An acidic protein surface broken up by small nonpolar patches poses a chemical problem: a binder has to cover the greasy parts while replacing the water it strips from nearby carboxylates and backbone groups. The site here, a set of strands and loops on the bacterial SOS-response repressor LexA, is such a surface, and the binder is a nanobody. All structures and binding effects are computational predictions, with nothing measured.

Target sequence: MEPLTERQQQVLDFITTYLDTHGCPPTQREISEHINAKGTVTAIRHLNALESKGYIQRREGSSRSIVVAGRGTGSVSVPIVGKVRAGQPTLAVEEIEGYCSLDKSWVPDKGCFFLRVVGESMIEDHILDGDLALIRPQVTADDGDIVVAMIEDEATLKRFYRDENLGCVILKPSNPAYPELVVAPEDVTIIGKLLKTVRNYS

Starting nanobody: EVQLVESGGGLVQPGGSLRLSCVGSGRTVNDFAMGWYRQAPGQEPEFLARISSKGRTYYADSVKGRFTISRDLAKSTVYLQMDYLKPEDTAVYYCNAIRIESDTFAWGQGTQVTVSS

Predicted structure:
Amino acid sequence: MEPLTERQQQVLDFITTYLDTHGCPPTQREISEHINAKGTVTAIRHLNALESKGYIQRREGSSRSIVVAGRGTGSVSVPIVGKVRAGQPTLAVEEIEGYCSLDKSWVPDKGCFFLRVVGESMIEDHILDGDLALIRPQVTADDGDIVVAMIEDEATLKRFYRDENLGCVILKPSNPAYPELVVAPEDVTIIGKLLKTVRNYS
Amino acid sequence: EVQLVESGGGLVQPGGSLRLSCVGSGRTVNDFAMGWYRQAPGQEPEFLARISSKGRTYYADSVKGRFTISRDLAKSTVYLQMDYLKPEDTAVYYCNAIRIESDTFAWGQGTQVTVSS
Repeated sequence: MEPLTERQQQVLDFITTYLDTHGCPPTQREISEHINAKGTVTAIRHLNALESKGYIQRREGSSRSIVVAGRGTGSVSVPIVGKVRAGQPTLAVEEIEGYCSLDKSWVPDKGCFFLRVVGESMIEDHILDGDLALIRPQVTADDGDIVVAMIEDEATLKRFYRDENLGCVILKPSNPAYPELVVAPEDVTIIGKLLKTVRNYS
Repeated sequence: EVQLVESGGGLVQPGGSLRLSCVGSGRTVNDFAMGWYRQAPGQEPEFLARISSKGRTYYADSVKGRFTISRDLAKSTVYLQMDYLKPEDTAVYYCNAIRIESDTFAWGQGTQVTVSS
């Protein structure tokens, strides 16, 4: 991006601070007051320069429509899903129980969702019943990945291994009391890979 | 509570047949995926066969074509028919019930199968 003048930087800093403290962008008049200008002509010139250099965007019909580039993408709303259906990439359908707002840097891709962990089969990986599991949608897995997999419309969270000698997939629990699930590759559908967990202690 | 009781094990000559039975409590055989595993001394349990709650069967390559899993819902029983038995089939055989979505499982106590001339 093209560098800003001192006055343009001052305006951008005011807009940023105003957003942080008020939850909405300032008006042109509020910007004019901040820079000690009479009327709004000077503020408009600075806003035009900021927009042409790519630091902000504006929308018609609203006095508080300024969007600062990069800051409008600081968080993402991640759905919490109660049940997963095989072959259904859309999670906005009927199973969303709520949403979690996370910093965008924690969520690598669009389409990530939370599933609530059921049971104790993964306790040795420190994944407990009731945890929220952040899942990246994907149809493949590497050995050792913790995945959400579907077998006959039932979802499970397990470590994935492919045994090429036997031509099968092994879904391995992280709990020695639980059995491994041995399945033909054509009978298992990978839904996604576990990235993170969130545990609520309240 | 899920409870499973195996029976039908014993001594058999190579090439012979046995049928193992597993009686499940309540609706376990209806609602759970039912499976058979075996374990020889000093070895990890080996998966043999599974029948899903919807009736779909899966077999390990080591027993495919020789072993058949089936169930009788009226008797709350799962069977493992074992044909053309070999000495390497000697093990303790376990019935298992798994409900995948609830992460619920149970093991039976096991029944000994010995294949020896």

Numbering runs sequentially along each chain, without an antibody scheme. The nanobody's CDR2 faces LexA Glu152, Asp153 and Asp187, its CDR3 reaches from around LexA Glu154 to the Gly119–Ser121 loop, and its framework lies against LexA Pro179 and Val182. Each trial edits the baseline, the best design so far.

## Trial 1: Ser52Asn and Asp103Trp

Ser52 in CDR2 hydrogen-bonds to LexA Glu152. Asp103 in CDR3 forms a salt bridge with LexA Lys158, hydrogen-bonds to Glu120, Ser121 and Tyr178, and rests against Gly119. With both replaced, computed binding falls sharply, and no reliable pose emerges. An indole is unlikely to satisfy the polar groups around the aspartate, but either edit could be responsible.

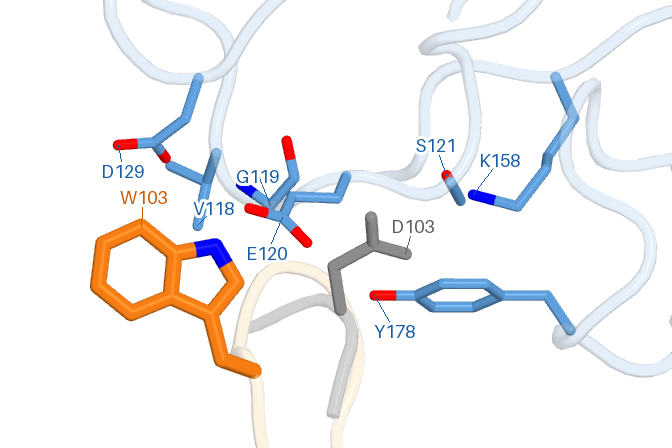
Asp103Trp, laid onto the earlier design's pose near LexA Ser121, Lys158 and Tyr178, with the old side chain gray, the new one orange and target residues blue. Each close-up shows one of several predicted models, with close polar atoms joined by dashes; the text goes by what most predictions agree on, which may be fewer bonds.

## Trial 2: Glu101Ser

Glu101 in CDR3 lies against LexA Glu154 and hydrogen-bonds to it through its backbone. The modelled interface deteriorates. Serine keeps those contacts and adds a hydrogen bond, while neighbouring Ile100 gains LexA Leu181 but loses its own backbone bond to Glu154. That loss may outweigh the relief of separating like charges.

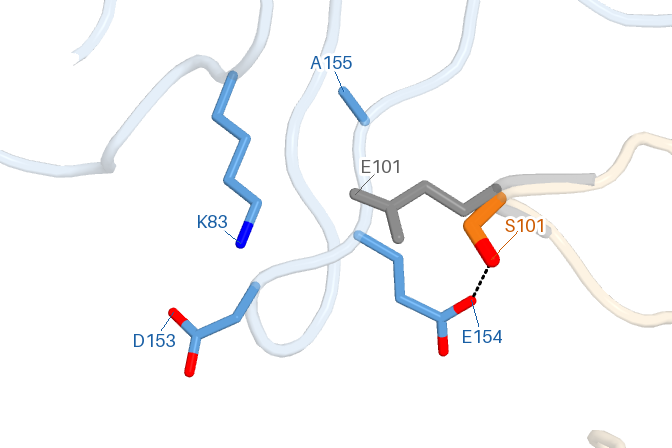
Glu101Ser beside LexA Lys83, Asp153 and Glu154.

## Trial 3: Phe105Trp

Phe105 in CDR3 covers LexA Ala177, Tyr178 and Pro179. Computed binding goes down with tryptophan. The new ring no longer packs against Ala177, and the binder's Ile98 loses Pro179, although Ile100 picks up Leu181. The extra bulk seems to disturb the neighbouring packing.

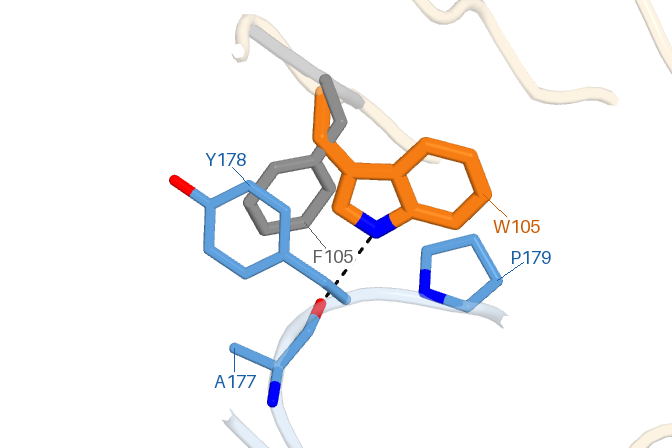
Phe105Trp against LexA Ala177, Tyr178 and Pro179.

## Trial 4: Ser52Arg

This edit swaps the hydroxyl that bonds to LexA Glu152 for a long, positive side chain. The modelled interface deteriorates severely, leaving no trustworthy pose. Although the charges are complementary, the position probably has too little room for arginine.

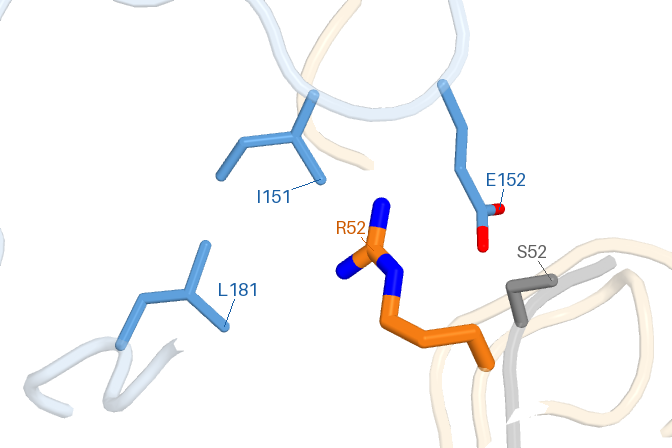
Ser52Arg near LexA Ile151, Glu152 and Leu181.

## Trial 5: Ile100Val and Ser102Pro

In CDR3, Ile100 sits against LexA Ile151, Glu154 and Thr156, with a backbone bond to Glu154, while Ser102 only grazes Val118. Computed binding drops steeply, and the complex cannot be placed with confidence. Valine offers less nonpolar surface, and proline restricts the loop and removes a backbone NH; either could do the damage.

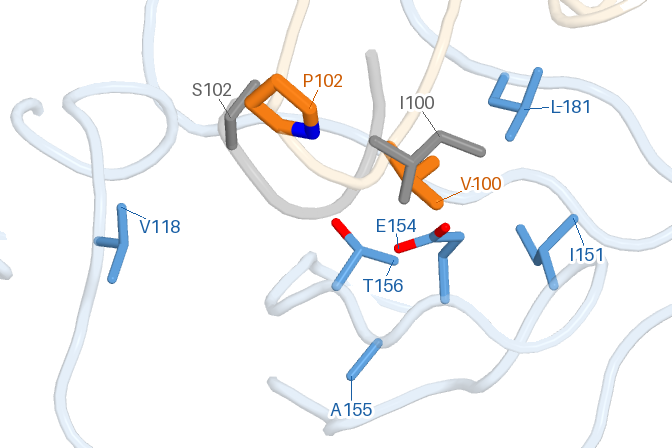
Ile100Val and Ser102Pro near LexA Val118, Ile151, Glu154 and Thr156.

## Trial 6: Phe105Asn

A small amide replaces the ring lying over LexA Ala177, Tyr178 and Pro179. Computed binding goes up, and this becomes the baseline. Asn105 hydrogen-bonds to the Ala177 backbone and still packs against Tyr178. Elsewhere, the binder's Asp61 meets LexA Leu166, and its Tyr58 loses a hydrogen bond to Glu152. Together with the tryptophan result, this suggests that a partner for the exposed backbone is worth more here than aromatic area.

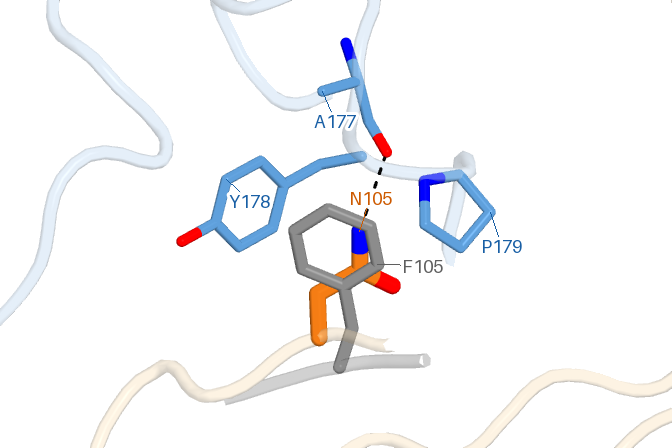
Phe105Asn beside LexA Ala177, Tyr178 and Pro179.

## Trial 7: Tyr58Glu and Ser102Thr

Tyr58 in CDR2 rests on LexA Asp187, and Ser102 brushes Val118. The pair sends computed binding down. Glu58 puts a negative charge close to Asp187, while Thr102 makes only glancing contact with Val118 and Gly119. Repulsion is the likelier cause, though the edits are not separated.

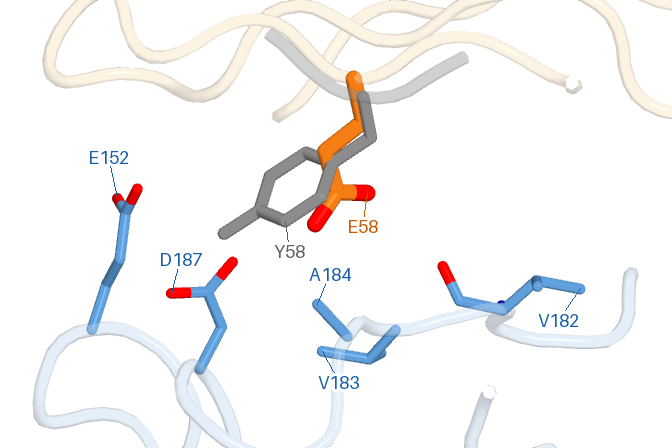
Tyr58Glu near LexA Glu152, Val182 and Asp187.

## Trial 8: Ile100Arg and Asn105Glu

Ile100 covers LexA Ile151, Glu154 and Thr156, and Asn105 bonds to the Ala177 backbone. The modelled interface deteriorates badly, with no dependable pose. Arginine would bring charge onto a partly nonpolar patch, and glutamate cannot donate a hydrogen bond to a backbone carbonyl, so both edits are suspect.

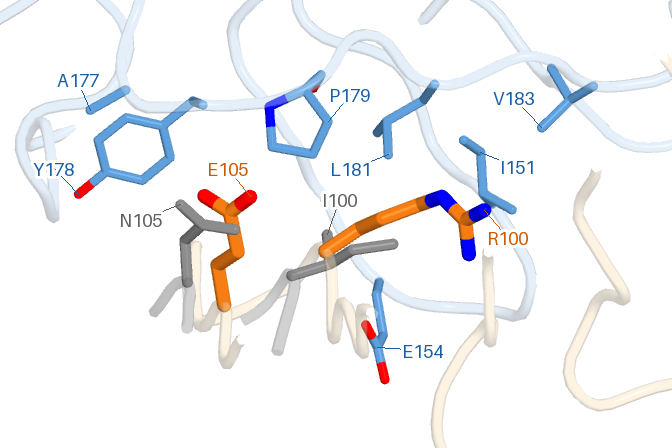
Ile100Arg and Asn105Glu among LexA Ile151, Glu154, Ala177 and Tyr178.

## Trial 9: Ser53Gly and Asn96Asp

Ser53 in CDR2 lightly touches LexA Glu154, and Asn96, at the base of CDR3, lightly touches Pro179. Computed binding goes far down, and no convincing pose is found. Such faint contacts do not explain the loss; a looser CDR2 or a poorly solvated new charge might.

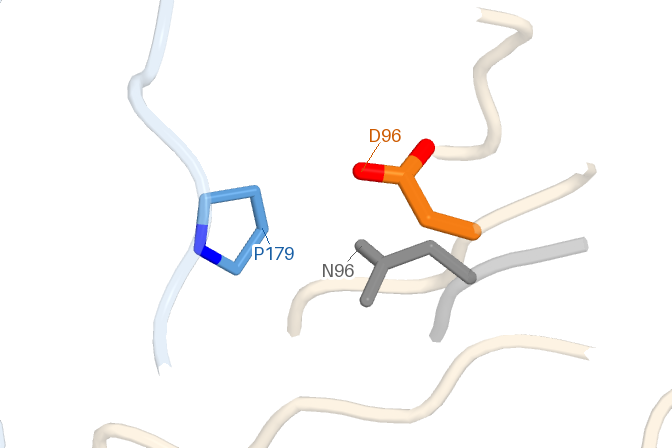
Asn96Asp near LexA Pro179.

## Trial 10: Arg56Tyr

Arg56 in CDR2 forms a salt bridge with LexA Asp187. With tyrosine in its place, the modelled interface deteriorates. The ring packs against Glu152, which apparently does not make up for the lost charge pair.

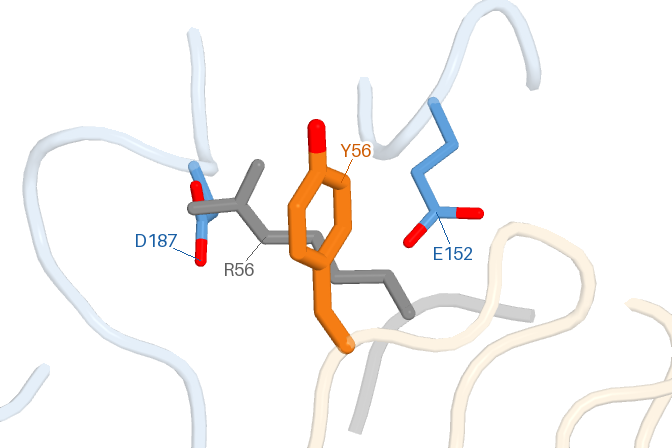
Arg56Tyr near LexA Glu152 and Asp187.

## Trial 11: Lys54Arg

Lys54 in CDR2 lies along LexA Glu152 and pairs with Asp153. Computed binding is essentially unchanged, and the baseline keeps lysine. Arginine preserves those contacts and adds a salt bridge to Glu152 and a hydrogen bond to its backbone. The additions bring no clear gain, perhaps because lysine already supplies the useful charge.

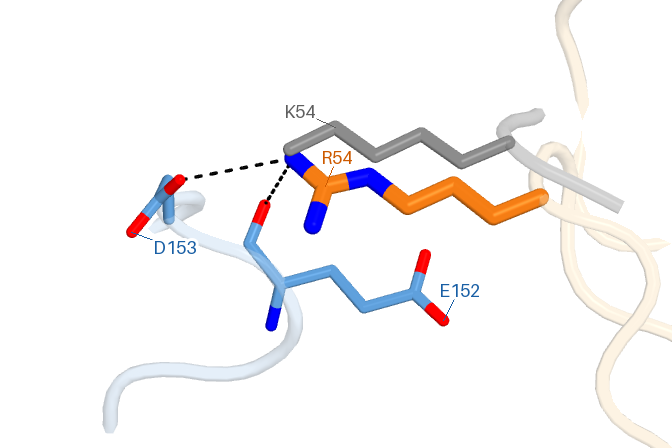
Lys54Arg beside LexA Glu152 and Asp153.

## Trial 12: Ile100Leu and Ser102Thr

Ile100 packs against LexA Ile151, Glu154 and Thr156, while Ser102 skims Val118. The modelled interface improves, and both edits enter the baseline. Leu100 keeps the old packing, reaches Leu181 and has a backbone bond to Glu154; Thr102 remains marginal. Leucine branches farther from the backbone and may fit this patch better, but a contribution from threonine cannot be excluded.

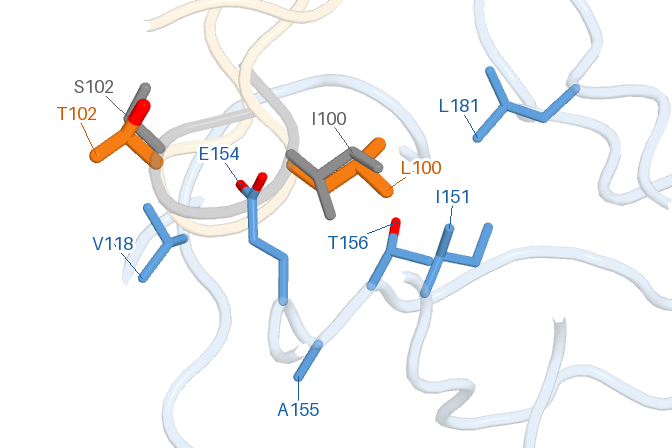
Ile100Leu and Ser102Thr near LexA Val118, Ile151, Glu154 and Leu181.

## Trial 13: Ser53Lys and Tyr58Ile

In the current baseline, Ser53 has no consistent contact with LexA, and Tyr58 only skirts Val182 and Ala184. Computed binding goes up, so both edits are carried forward. Lys53 forms a salt bridge with LexA Glu154, and the backbones of Lys53 and Lys54 gain hydrogen bonds to Glu152. Ile58 settles onto Val182, Val183 and Ala184. Charge now meets opposite charge and aliphatic surface meets aliphatic surface, so both edits plausibly help, in unknown proportions.

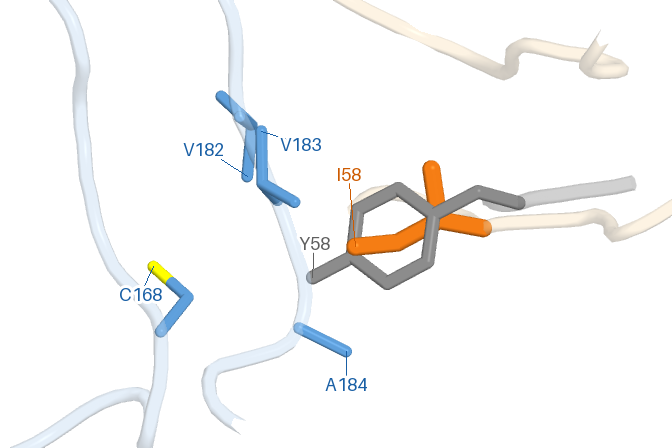
Tyr58Ile against LexA Val182, Val183 and Ala184.

## Trial 14: Ser52Arg and Asp103Asn

Ser52 bonds to LexA Glu152, and Asp103 ties together Glu120, Ser121, Lys158 and Tyr178. A large fall in computed binding follows. Arg52 forms salt bridges with Glu152 and Asp187, but the binder's Lys53 and Ile58 lose packing on Glu154 and Ala184, consistent with crowding. Asn103 hydrogen-bonds to Val118, Ser121 and Lys158 but gives up the salt bridge and the Glu120 and Tyr178 contacts. Nearby, the binder's Trp107 loses a bond to Ala177, while Asn105 gains Pro179. The new charge pairs seem too little to offset the disruption from one or both edits.

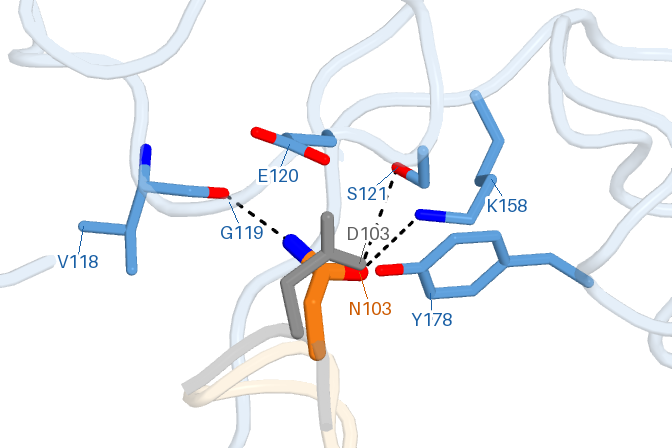
Asp103Asn among LexA Val118, Ser121, Lys158 and Tyr178.

## Trial 15: Lys54Arg

Lys54, now next to Lys53, packs against LexA Glu152, bonds to it through its backbone and pairs with Asp153. Computed binding holds about level, and lysine stays. Arginine reproduces the same contacts, suggesting that either cation serves here.

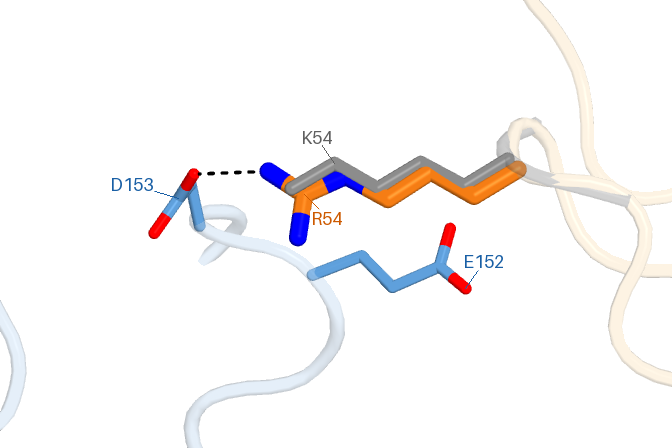
Lys54Arg with LexA Glu152 and Asp153.

## Trial 16: Lys53Tyr and Leu100Ile

Lys53 pairs with LexA Glu154, while Leu100 bonds to that residue through its backbone and covers Ile151, Thr156 and Leu181. The modelled interface deteriorates markedly. Tyr53 contacts Glu152 and Glu154 but cannot form a salt bridge, and Ile100 loses both Leu181 and the backbone bond. The binder's Lys54 and Glu101 also lose their backbone bonds to Glu152 and Glu154. Both loops appear to loosen along this acidic stretch, though neither edit can be singled out.

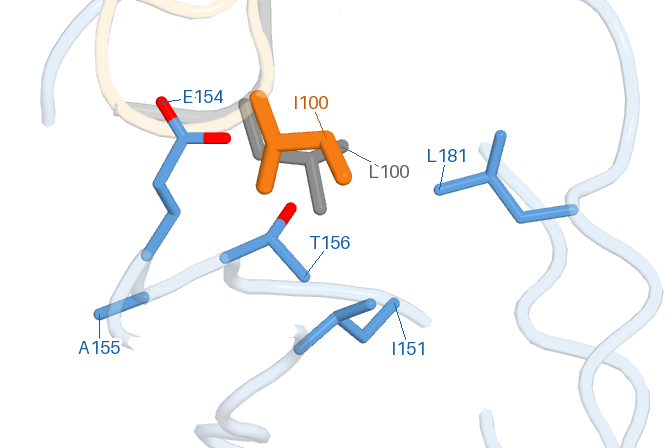
Leu100Ile near LexA Ile151, Glu154, Thr156 and Leu181.

## Trial 17: Asp103Arg

This edit reverses the charge that pairs with LexA Lys158 and accepts hydrogen bonds from the Glu120–Ser121 loop. Computed binding plunges, and no credible pose remains. Arginine probably repels Lys158 and presents donors where acceptors are needed. The tryptophan and asparagine variants fit the same need for a compact anion, though only this trial isolates the position.

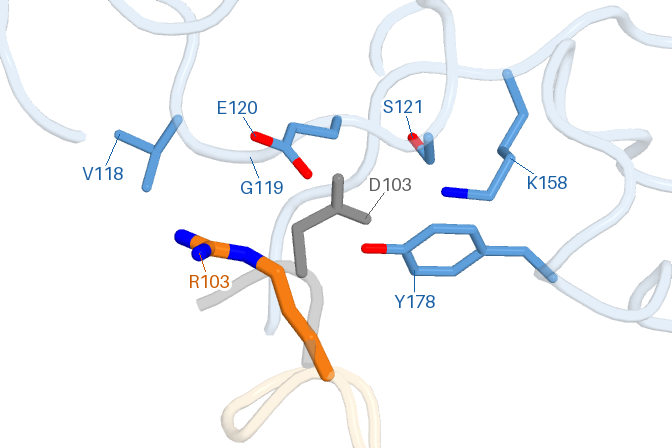
Asp103Arg near LexA Glu120, Ser121 and Lys158.

## Trial 18: Asn96Glu and Glu101Leu

Asn96 makes slight contact with LexA Pro179. Glu101 packs against Glu154 and bonds to it through its backbone, despite their like charges. The modelled interface deteriorates greatly, and the pose becomes uncertain, leaving no contacts to explain why. Both variants with an acid at position 96 fare poorly, as do both that replace Glu101, so either edit may contribute.

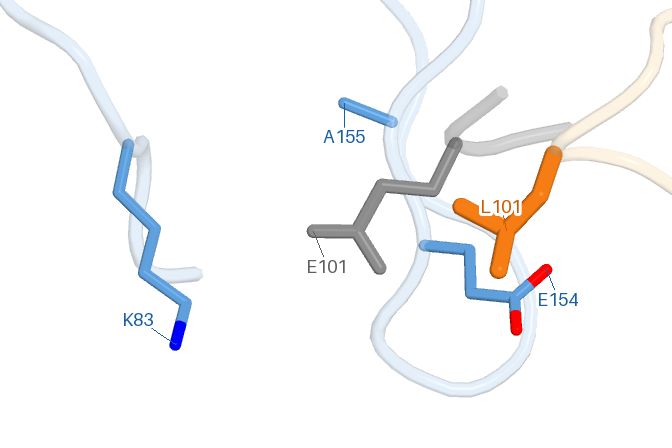
Glu101Leu near LexA Lys83, Glu154 and Ala155.

## What this site asks of a binder

The best design is the baseline from trial 13, carrying Ser53Lys, Tyr58Ile, Ile100Leu, Ser102Thr and Phe105Asn. Its computed binding is far above that of the starting nanobody, and its interface is modelled with confidence.

Final nanobody: EVQLVESGGGLVQPGGSLRLSCVGSGRTVNDFAMGWYRQAPGQEPEFLARISKKGRTIYADSVKGRFTISRDLAKSTVYLQMDYLKPEDTAVYYCNAIRLETDTNAWGQGTQVTVSS

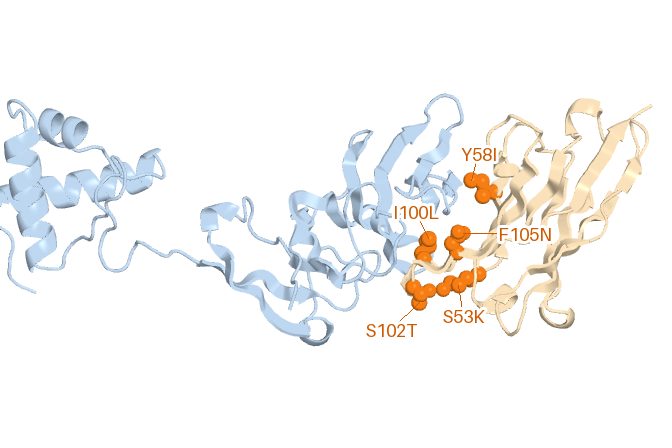
The final complex, with LexA pale blue, the nanobody pale orange and the side chains that differ from the start as orange spheres.

In CDR2, the predictions favor positive charge facing LexA's acids: Lys53 toward Glu154, lysine or arginine at 54 toward Asp153, and Arg56 toward Asp187. Among them, the small Ser52 is preferred as a partner for Glu152. In CDR3, they favor Asp103 against LexA Lys158 and the Glu120–Ser121 loop, and a small hydrogen-bond donor, Asn105, at the Ala177 backbone. Glu101 is best retained, possibly because it supports the backbone bonds to Glu154.

The nonpolar patches appear to suit medium aliphatic side chains, with binder Leu100 over LexA Ile151 and Leu181, and Ile58 along Val182 to Ala184. These choices, like Lys53, rest on paired edits. The binder's Tyr37, Phe47, Arg50, Ile98 and Trp107 also hold the stretch from LexA Pro179 to Val182, but are never varied.

The predictions argue against arginine at binder positions 52 and 103, tryptophan at 105 and loss of the cation at 56. Less certainly, they disfavor acids at 58 and 96, valine or arginine at 100, and proline at 102. Throughout, they favor a matching charge only where its side chain fits without disturbing the neighbouring packing and backbone hydrogen bonds.